The target is a ThiS family protein from Halobellus limi.

Target sequence: MDVTVYGPLRSATGGKRVSVDFEGGTVRDAVDAVVAAYPRAEGHLFGDDGRLASSVRLAVDGTAAEPDDPCPADASLSIHPAMRGG

Starting antibody Fv, with heavy (HC) and light (LC) chains each numbered sequentially: VH: EVQLVESGGGLVQPGRSLTLSCGASGFTFSDSQMHWVRQAPGKGLEWVSGIADRLRMIGYADSVKGRFIISRDNAKNSLYLHMRSLTAEDTALYYCAKGRDDGTRPDSTIAYWGQGTLVTVSS VL: QSVLTQPPSVSAAPGQKVAISCSGSTSIFDYYDVSWYQQFPGTAPKLLLYDDNKRASGIPDRFSGSKSGTSATLGITGLQTGDEAVYFCSTEYDSIVYRLFGGGTKLTVL

The predicted pose of the binder on its target:
Amino acid sequence: MDVTVYGPLRSATGGKRVSVDFEGGTVRDAVDAVVAAYPRAEGHLFGDDGRLASSVRLAVDGTAAEPDDPCPADASLSIHPAMRGG
Amino acid sequence: EVQLVESGGGLVQPGRSLTLSCGASGFTFSDSQMHWVRQAPGKGLEWVSGIADRLRMIGYADSVKGRFIISRDNAKNSLYLHMRSLTAEDTALYYCAKGRDDGTRPDSTIAYWGQGTLVTVSS
Amino acid sequence: QSVLTQPPSVSAAPGQKVAISCSGSTSIFDYYDVSWYQQFPGTAPKLLLYDDNKRASGIPDRFSGSKSGTSATLGITGLQTGDEAVYFCSTEYDSIVYRLFGGGTKLTVL
Repeated sequence: MDVTVYGPLRSATGGKRVSVDFEGGTVRDAVDAVVAAYPRAEGHLFGDDGRLASSVRLAVDGTAAEPDDPCPADASLSIHPAMRGG
Repeated sequence: EVQLVESGGGLVQPGRSLTLSCGASGFTFSDSQMHWVRQAPGKGLEWVSGIADRLRMIGYADSVKGRFIISRDNAKNSLYLHMRSLTAEDTALYYCAKGRDDGTRPDSTIAYWGQGTLVTVSS
Repeated sequence: QSVLTQPPSVSAAPGQKVAISCSGSTSIFDYYDVSWYQQFPGTAPKLLLYDDNKRASGIPDRFSGSKSGTSATLGITGLQTGDEAVYFCSTEYDSIVYRLFGGGTKLTVL
């Protein structure tokens, strides 16, 4: 699965575009696969309660997606840091 | 092929409102990130606002937040900037701009610019 | 939040080379790609480079880009009088829709 990461996440993955092993599932499952491959991404994505931070934005094939949405194994995932106010 | 045509600029008094329009053609408008960028006379470029419908994202520069509203009408291929509480510091040439995004890959890098519409805020 | 800083002006003779700098924080250049724009008087900006070093369509290879640490650089070789313009650097900032611009550098070809 191809993944594009933005902002501070690029430091955790070592690049803007990365590939991770993913067999399909939900968008949340795809995010978990990214953290499994790049453990330093966890602090940018999850709060102390283990929930995906509300500030993180996700897109599948260029369209905004929610964690429970389906994510095919061959989709392109984009992970965006929080939109800053103003 | 890509065309962006701004209109609605003019001379306005401080504290008044103005709406800018941008007509777009030559691309799938609904798939594109759109921006307003302004340039005060003799000055540099200042990003004002951006909208990406597919990502459900809108952004504003701090200098205009709460006063300006970006919007779009995908049926009319049109982008708008609703400007309220104008001051002399808002005097600029306002450009409509399109990102490099191609519908499946988000990319806010501005690749296409209109000619601009001049807004002058003066007593 | 770091501002992108450019020298106000640079100059060089025809046929020479020039480098135009864009200074920012390490976090900006580690986090975001740099683009460059050329603007002639009375015209809209034109995209020269994107993704740090990729040339836009129709841009000759004498225009080049690099990024390192706290600086990004637009390089121009074989200077021509027609290269006389203002050059701006730009990055994404905070979110994908938010853009920053440098203050611009006036290139004079003497």

Both the structures and the effects on binding are predictions and may be mistaken.

## Candidate 1

HC R54L and LC Y32H are applied to the starting design. HC R54, in CDR-H2, hydrogen bonds to target T63 and the backbones of D61 and A64, while LC Y32, in CDR-L1, rests against target G7.

The pair is predicted to impair binding and is dropped. Leucine keeps only the backbone bond to A64, and histidine merely grazes target G7 and R10. Either the missing hydrogen bonds or the looser packing could be responsible.

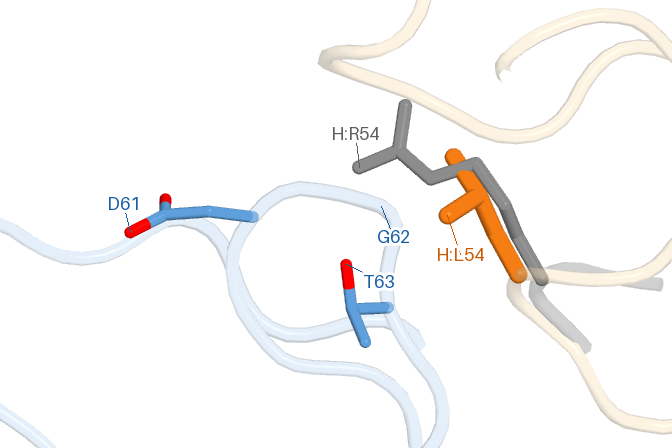
HC R54L near target D61, G62 and T63, with the old side chain gray, the new one orange and target residues blue. In every panel, a dashed line is a polar contact in that particular model; the text goes by what most predictions agree on, which may be fewer bonds.

## Candidate 2

LC D94Y and LC I96H both alter CDR-L3. The aspartate lightly touches the target from P81 to R84, and the isoleucine lies against target Y6 and H80.

Predicted affinity is essentially unchanged, so the starting sequence remains the working design. Tyrosine settles against target M83, histidine keeps both of the isoleucine's partners, and LC D51 gains a salt bridge to target K16. The added contacts bring no evident benefit.

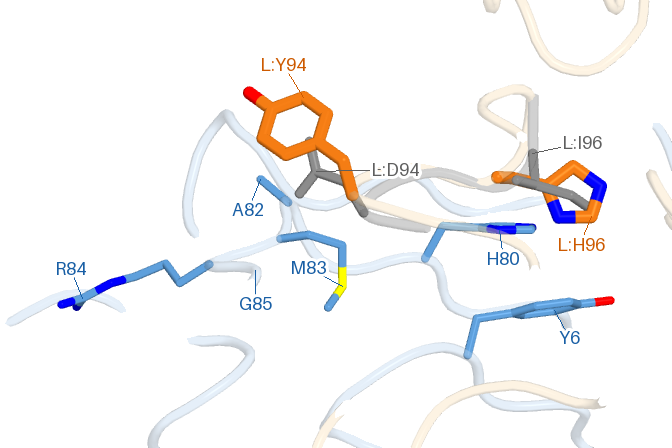
LC D94Y and LC I96H with target Y6, H80 and A82 to G85.

## Candidate 3

LC Y31D is combined with LC D51E. The CDR-L1 tyrosine contacts target G7 and P8 and bonds to R10 through its backbone, while the CDR-L2 aspartate only just reaches target K16.

Predicted affinity rises, and both mutations enter the working design. LC D31 preserves the tyrosine's contacts, and LC E51 forms salt bridges with target K16 and R17. HC P106 also meets target S78, although LC K54 now sits near the like-charged target R17. Added negative charge and glutamate's longer reach plausibly suit this basic patch, but their contributions cannot be separated.

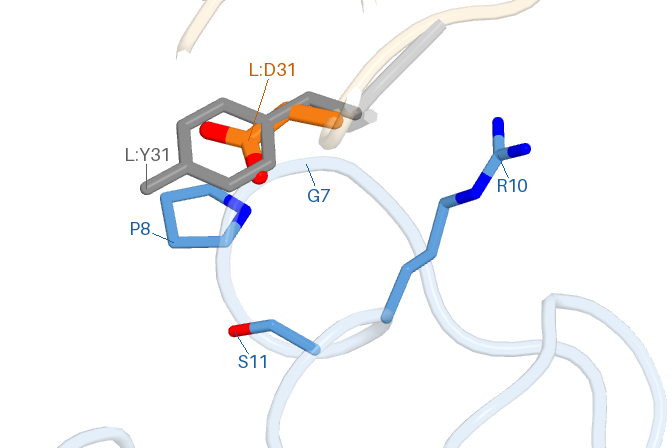
LC Y31D beside target G7, P8, R10 and S11.

## Candidate 4

HC R56L and LC D33I exchange charged side chains for hydrophobic ones. HC R56, in CDR-H2, leans on target A64 and pairs with E66. LC D33, in CDR-L1, forms salt bridges with target R10 and K16.

The candidate severely underperforms in silico and is discarded. No reliable bound arrangement emerges, so the new contacts are unknown. Removing salt bridges from both chains is a likely cause.

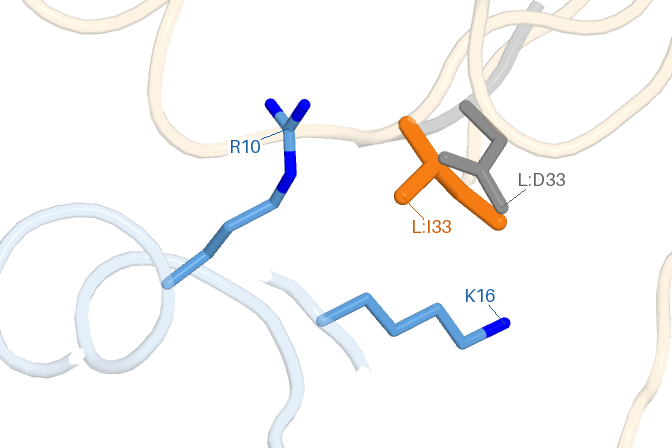
LC D33I with target R10 and K16.

## Candidate 5

LC D31S and LC D33L remove two acids from CDR-L1. The first touches target G7, P8 and R10, and the second bridges R10 and K16.

Predicted affinity falls sharply, and the working design stands. The complex cannot be modelled with confidence. The loop probably needs negative charge opposite these basic residues, which neither serine nor leucine supplies.

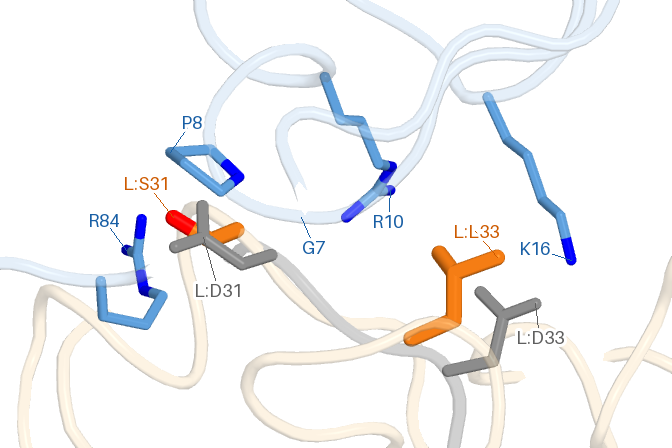
LC D31S and LC D33L among target G7, P8, R10, K16 and R84.

## Candidate 6

HC R54Q and LC Y32N introduce neutral amides. The arginine engages the target loop from D61 to A64 through hydrogen bonds and packing, and the tyrosine covers target G7.

Together they are predicted to be harmful, and neither is kept. Glutamine retains just the backbone bond to A64, while asparagine leaves G7 and skims target R10. Polarity alone seems unable to replace the arginine's reach and charge, the tyrosine's broad ring, or both.

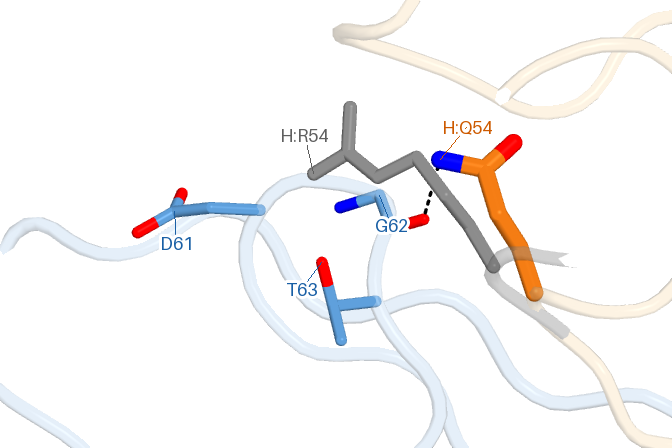
HC R54Q beside target D61, G62 and T63.

## Candidate 7

LC D30Q, in CDR-L1, accompanies LC Y98A, in CDR-L3. The aspartate has only a marginal contact with target R10, and the tyrosine has no consistent target partner.

This candidate outperforms the working design in silico and replaces it. Glutamine still only brushes R10, and alanine makes no lasting contact. Elsewhere, HC P106 gains packing against target H80, and LC I96 against target R57. The loops may settle differently, but contacts at the mutated positions do not explain the gain.

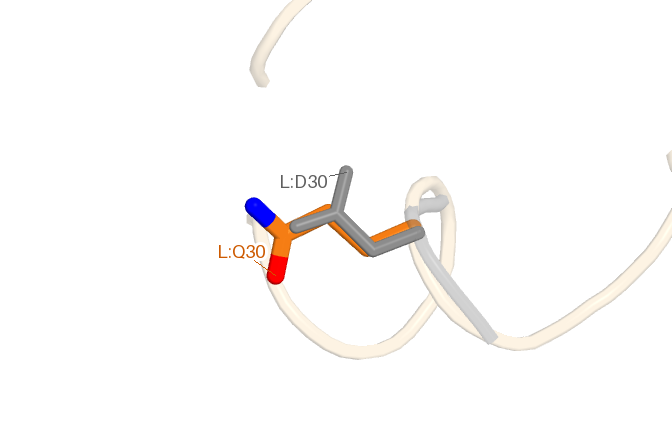
LC D30Q, with no target residue near enough to be drawn.

## Candidate 8

HC R54Y is paired with LC Y32T. The arginine now hydrogen bonds along target D61, G62, T63 and A64, while the LC tyrosine still lies on target G7.

The mutations are predicted to impair binding greatly and are rejected. With no dependable model of the complex, the reason is uncertain. A rigid ring may fit the target loop poorly, and threonine may be too small to cover G7.

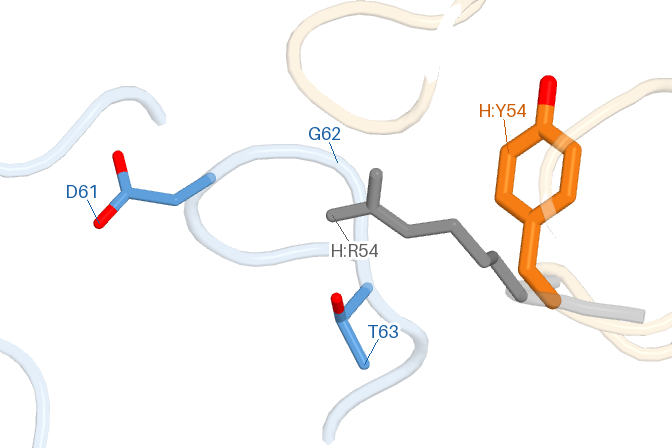
HC R54Y with target D61, G62 and T63.

## Candidate 9

The mutations are HC P106M and LC E51K. The CDR-H3 proline nestles against target S78 and H80, with its backbone bonded to Y6. The glutamate pairs with target K16 and R17.

Predicted affinity falls steeply, so both existing residues stay. The variant's placement on the target is unresolved. Lysine would be expected to repel K16 and R17, and losing proline may loosen the loop that presents the bond to Y6.

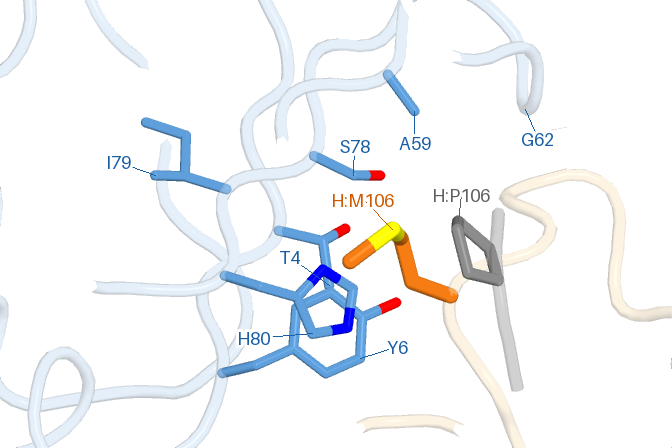
HC P106M laid onto the working design's pose, near target residues including Y6, G62, S78 and H80.

## Candidate 10

HC L55M comes with LC D33N. The CDR-H2 leucine makes glancing contact with target A59, G62 and A64, whereas the aspartate holds salt bridges to target R10 and K16.

The combination is predicted to be very harmful and is set aside. It yields no trustworthy binding geometry. Asparagine has roughly aspartate's shape without its charge, which suggests that the charge matters, although methionine may share the blame.

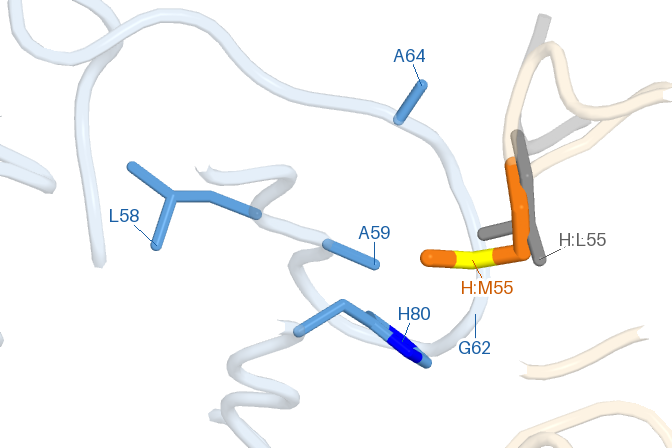
HC L55M near target L58, A59, G62, A64 and H80.

## Candidate 11

HC R56F replaces the arginine that contacts target A64 and E66, and LC D33P replaces the aspartate that bridges target R10 and K16.

The pair underperforms by a wide margin in silico, leaving the working design unchanged. New contacts cannot be assigned reliably. Neither replacement can form a salt bridge, which probably contributes, and proline may also distort CDR-L1.

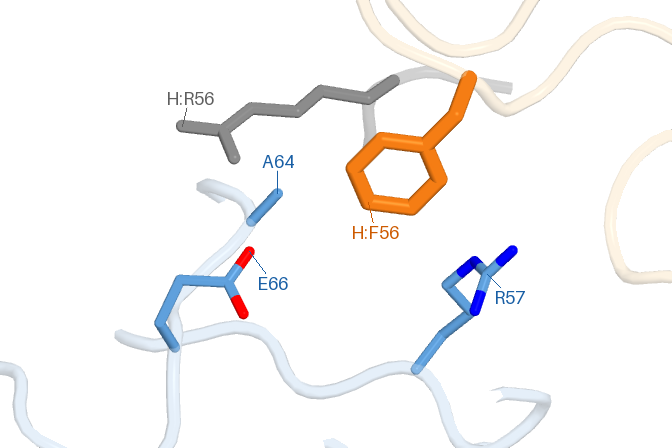
HC R56F laid onto the working design's pose, beside target R57, A64 and E66.

## Candidate 12

LC D31T changes the residue lying along target G7, P8 and R10. LC D33E lengthens the acid that pairs with target R10 and K16.

Predicted affinity falls a long way, and neither mutation is retained. No convincing complex is obtained, even though LC position 33 keeps its charge. The salt bridges may require aspartate's shorter length, or replacing LC D31 may be costly in itself.

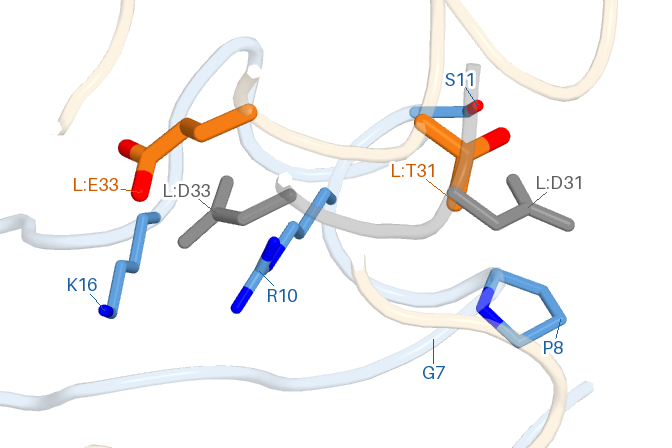
LC D31T and LC D33E with target G7, P8, R10, S11 and K16.

## Candidate 13

HC R54G and HC R105S remove two arginines. The first bonds along target D61 to A64, while the second, in CDR-H3, lies close to the positive charge of target R17.

The change is predicted to impair binding and is not adopted. Glycine keeps only the backbone bond to A64. Serine gains a hydrogen bond to target Y6, and HC L55 packs against target H80. These gains and any relief of repulsion apparently fail to offset the loss of the HC R54 side chain.

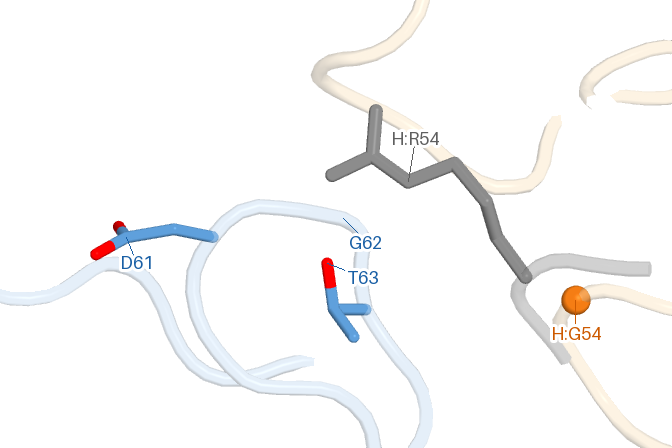
HC R54G near target D61, G62 and T63.

## Candidate 14

HC Q33L, in CDR-H1, is joined by HC D102Y, in CDR-H3. Neither original residue contacts the target consistently.

The pair is predicted to improve binding and is carried forward. Leucine finds no steady partner, but tyrosine lies against target G62 and hydrogen bonds to its backbone. HC P106 adds packing with target G62 and HC R105 with target R17, while LC I96 trades target R57 for Y6. Glycine's exposed backbone plausibly suits tyrosine's flat ring and hydroxyl, though an indirect contribution from leucine remains possible.

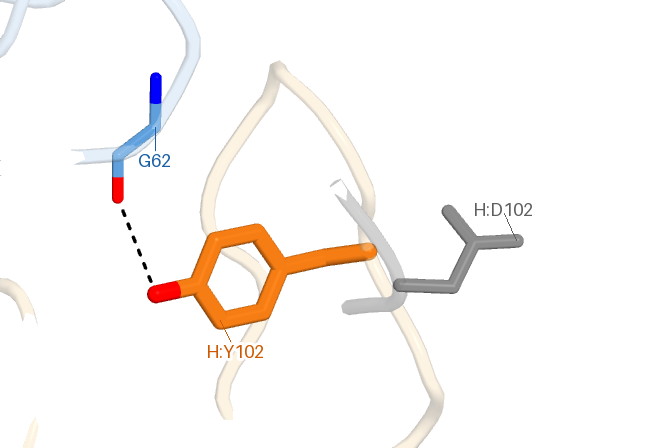
HC D102Y beside target G62.

## Candidate 15

HC L55I and HC R56I alter neighbouring CDR-H2 positions. The leucine grazes target A59, G62, A64 and H80, and the arginine rests on A64 while pairing with E66.

The candidate strongly underperforms in silico and is dropped. HC I55 keeps the same faint contacts and HC I56 still meets A64, but the E66 salt bridge disappears, as does packing between HC P106 and target Y6. The lost bridge is a likely cause, although adjacent beta-branched residues could also strain the loop.

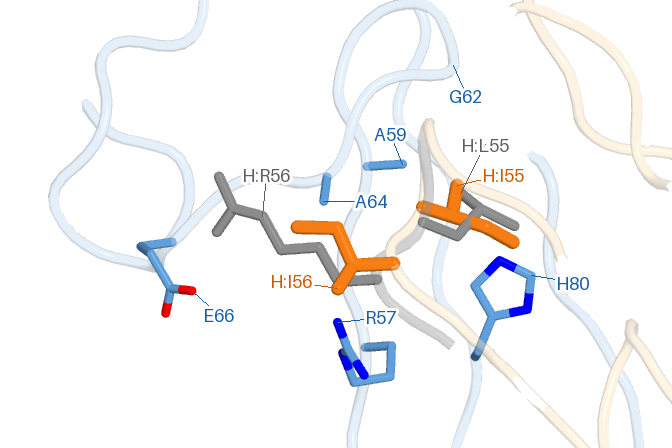
HC L55I and HC R56I among target R57, A59, G62, A64, E66 and H80.

## The resulting design

Candidate 14 is the best overall, with predicted binding far better than that of the starting design. It carries HC Q33L and D102Y together with LC D30Q, Y31D, D51E and Y98A.

Final sequence: VH: EVQLVESGGGLVQPGRSLTLSCGASGFTFSDSLMHWVRQAPGKGLEWVSGIADRLRMIGYADSVKGRFIISRDNAKNSLYLHMRSLTAEDTALYYCAKGRDYGTRPDSTIAYWGQGTLVTVSS VL: QSVLTQPPSVSAAPGQKVAISCSGSTSIFQDYDVSWYQQFPGTAPKLLLYEDNKRASGIPDRFSGSKSGTSATLGITGLQTGDEAVYFCSTEYDSIVARLFGGGTKLTVL

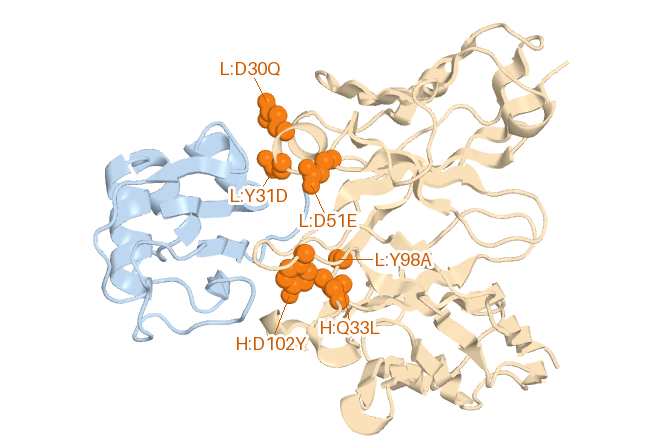
The whole final complex, with the target pale blue, the binder pale orange and side chains that differ from the start as orange spheres.

The predictions favor an acidic LC surface facing target R10, K16 and R17. Aspartate at LC 33 has the strongest support, since every candidate replacing it fares far worse, even with glutamate. Aspartate at LC 31 and glutamate at LC 51 are favored together, although the latter's salt bridges are not among the final model's main contacts.

Along target D61 to E66, the predictions favor arginine at HC 54 for hydrogen bonding, arginine at HC 56 for a salt bridge, and tyrosine at HC 102 against G62. HC P106 and LC I96 provide compact packing on target Y6 and H80, and LC Y32 covers target G7. Histidine at LC 96 appears tolerated alongside tyrosine at LC 94.

Because mutations always come in pairs, these preferences are inferences. Within that limit, the predictions argue against removing the HC 54 and 56 arginines, changing LC D33, shrinking LC Y32, or replacing HC P106 while turning LC 51 positive. They favor preserving these anchors and seeking gains at lightly engaged positions around them.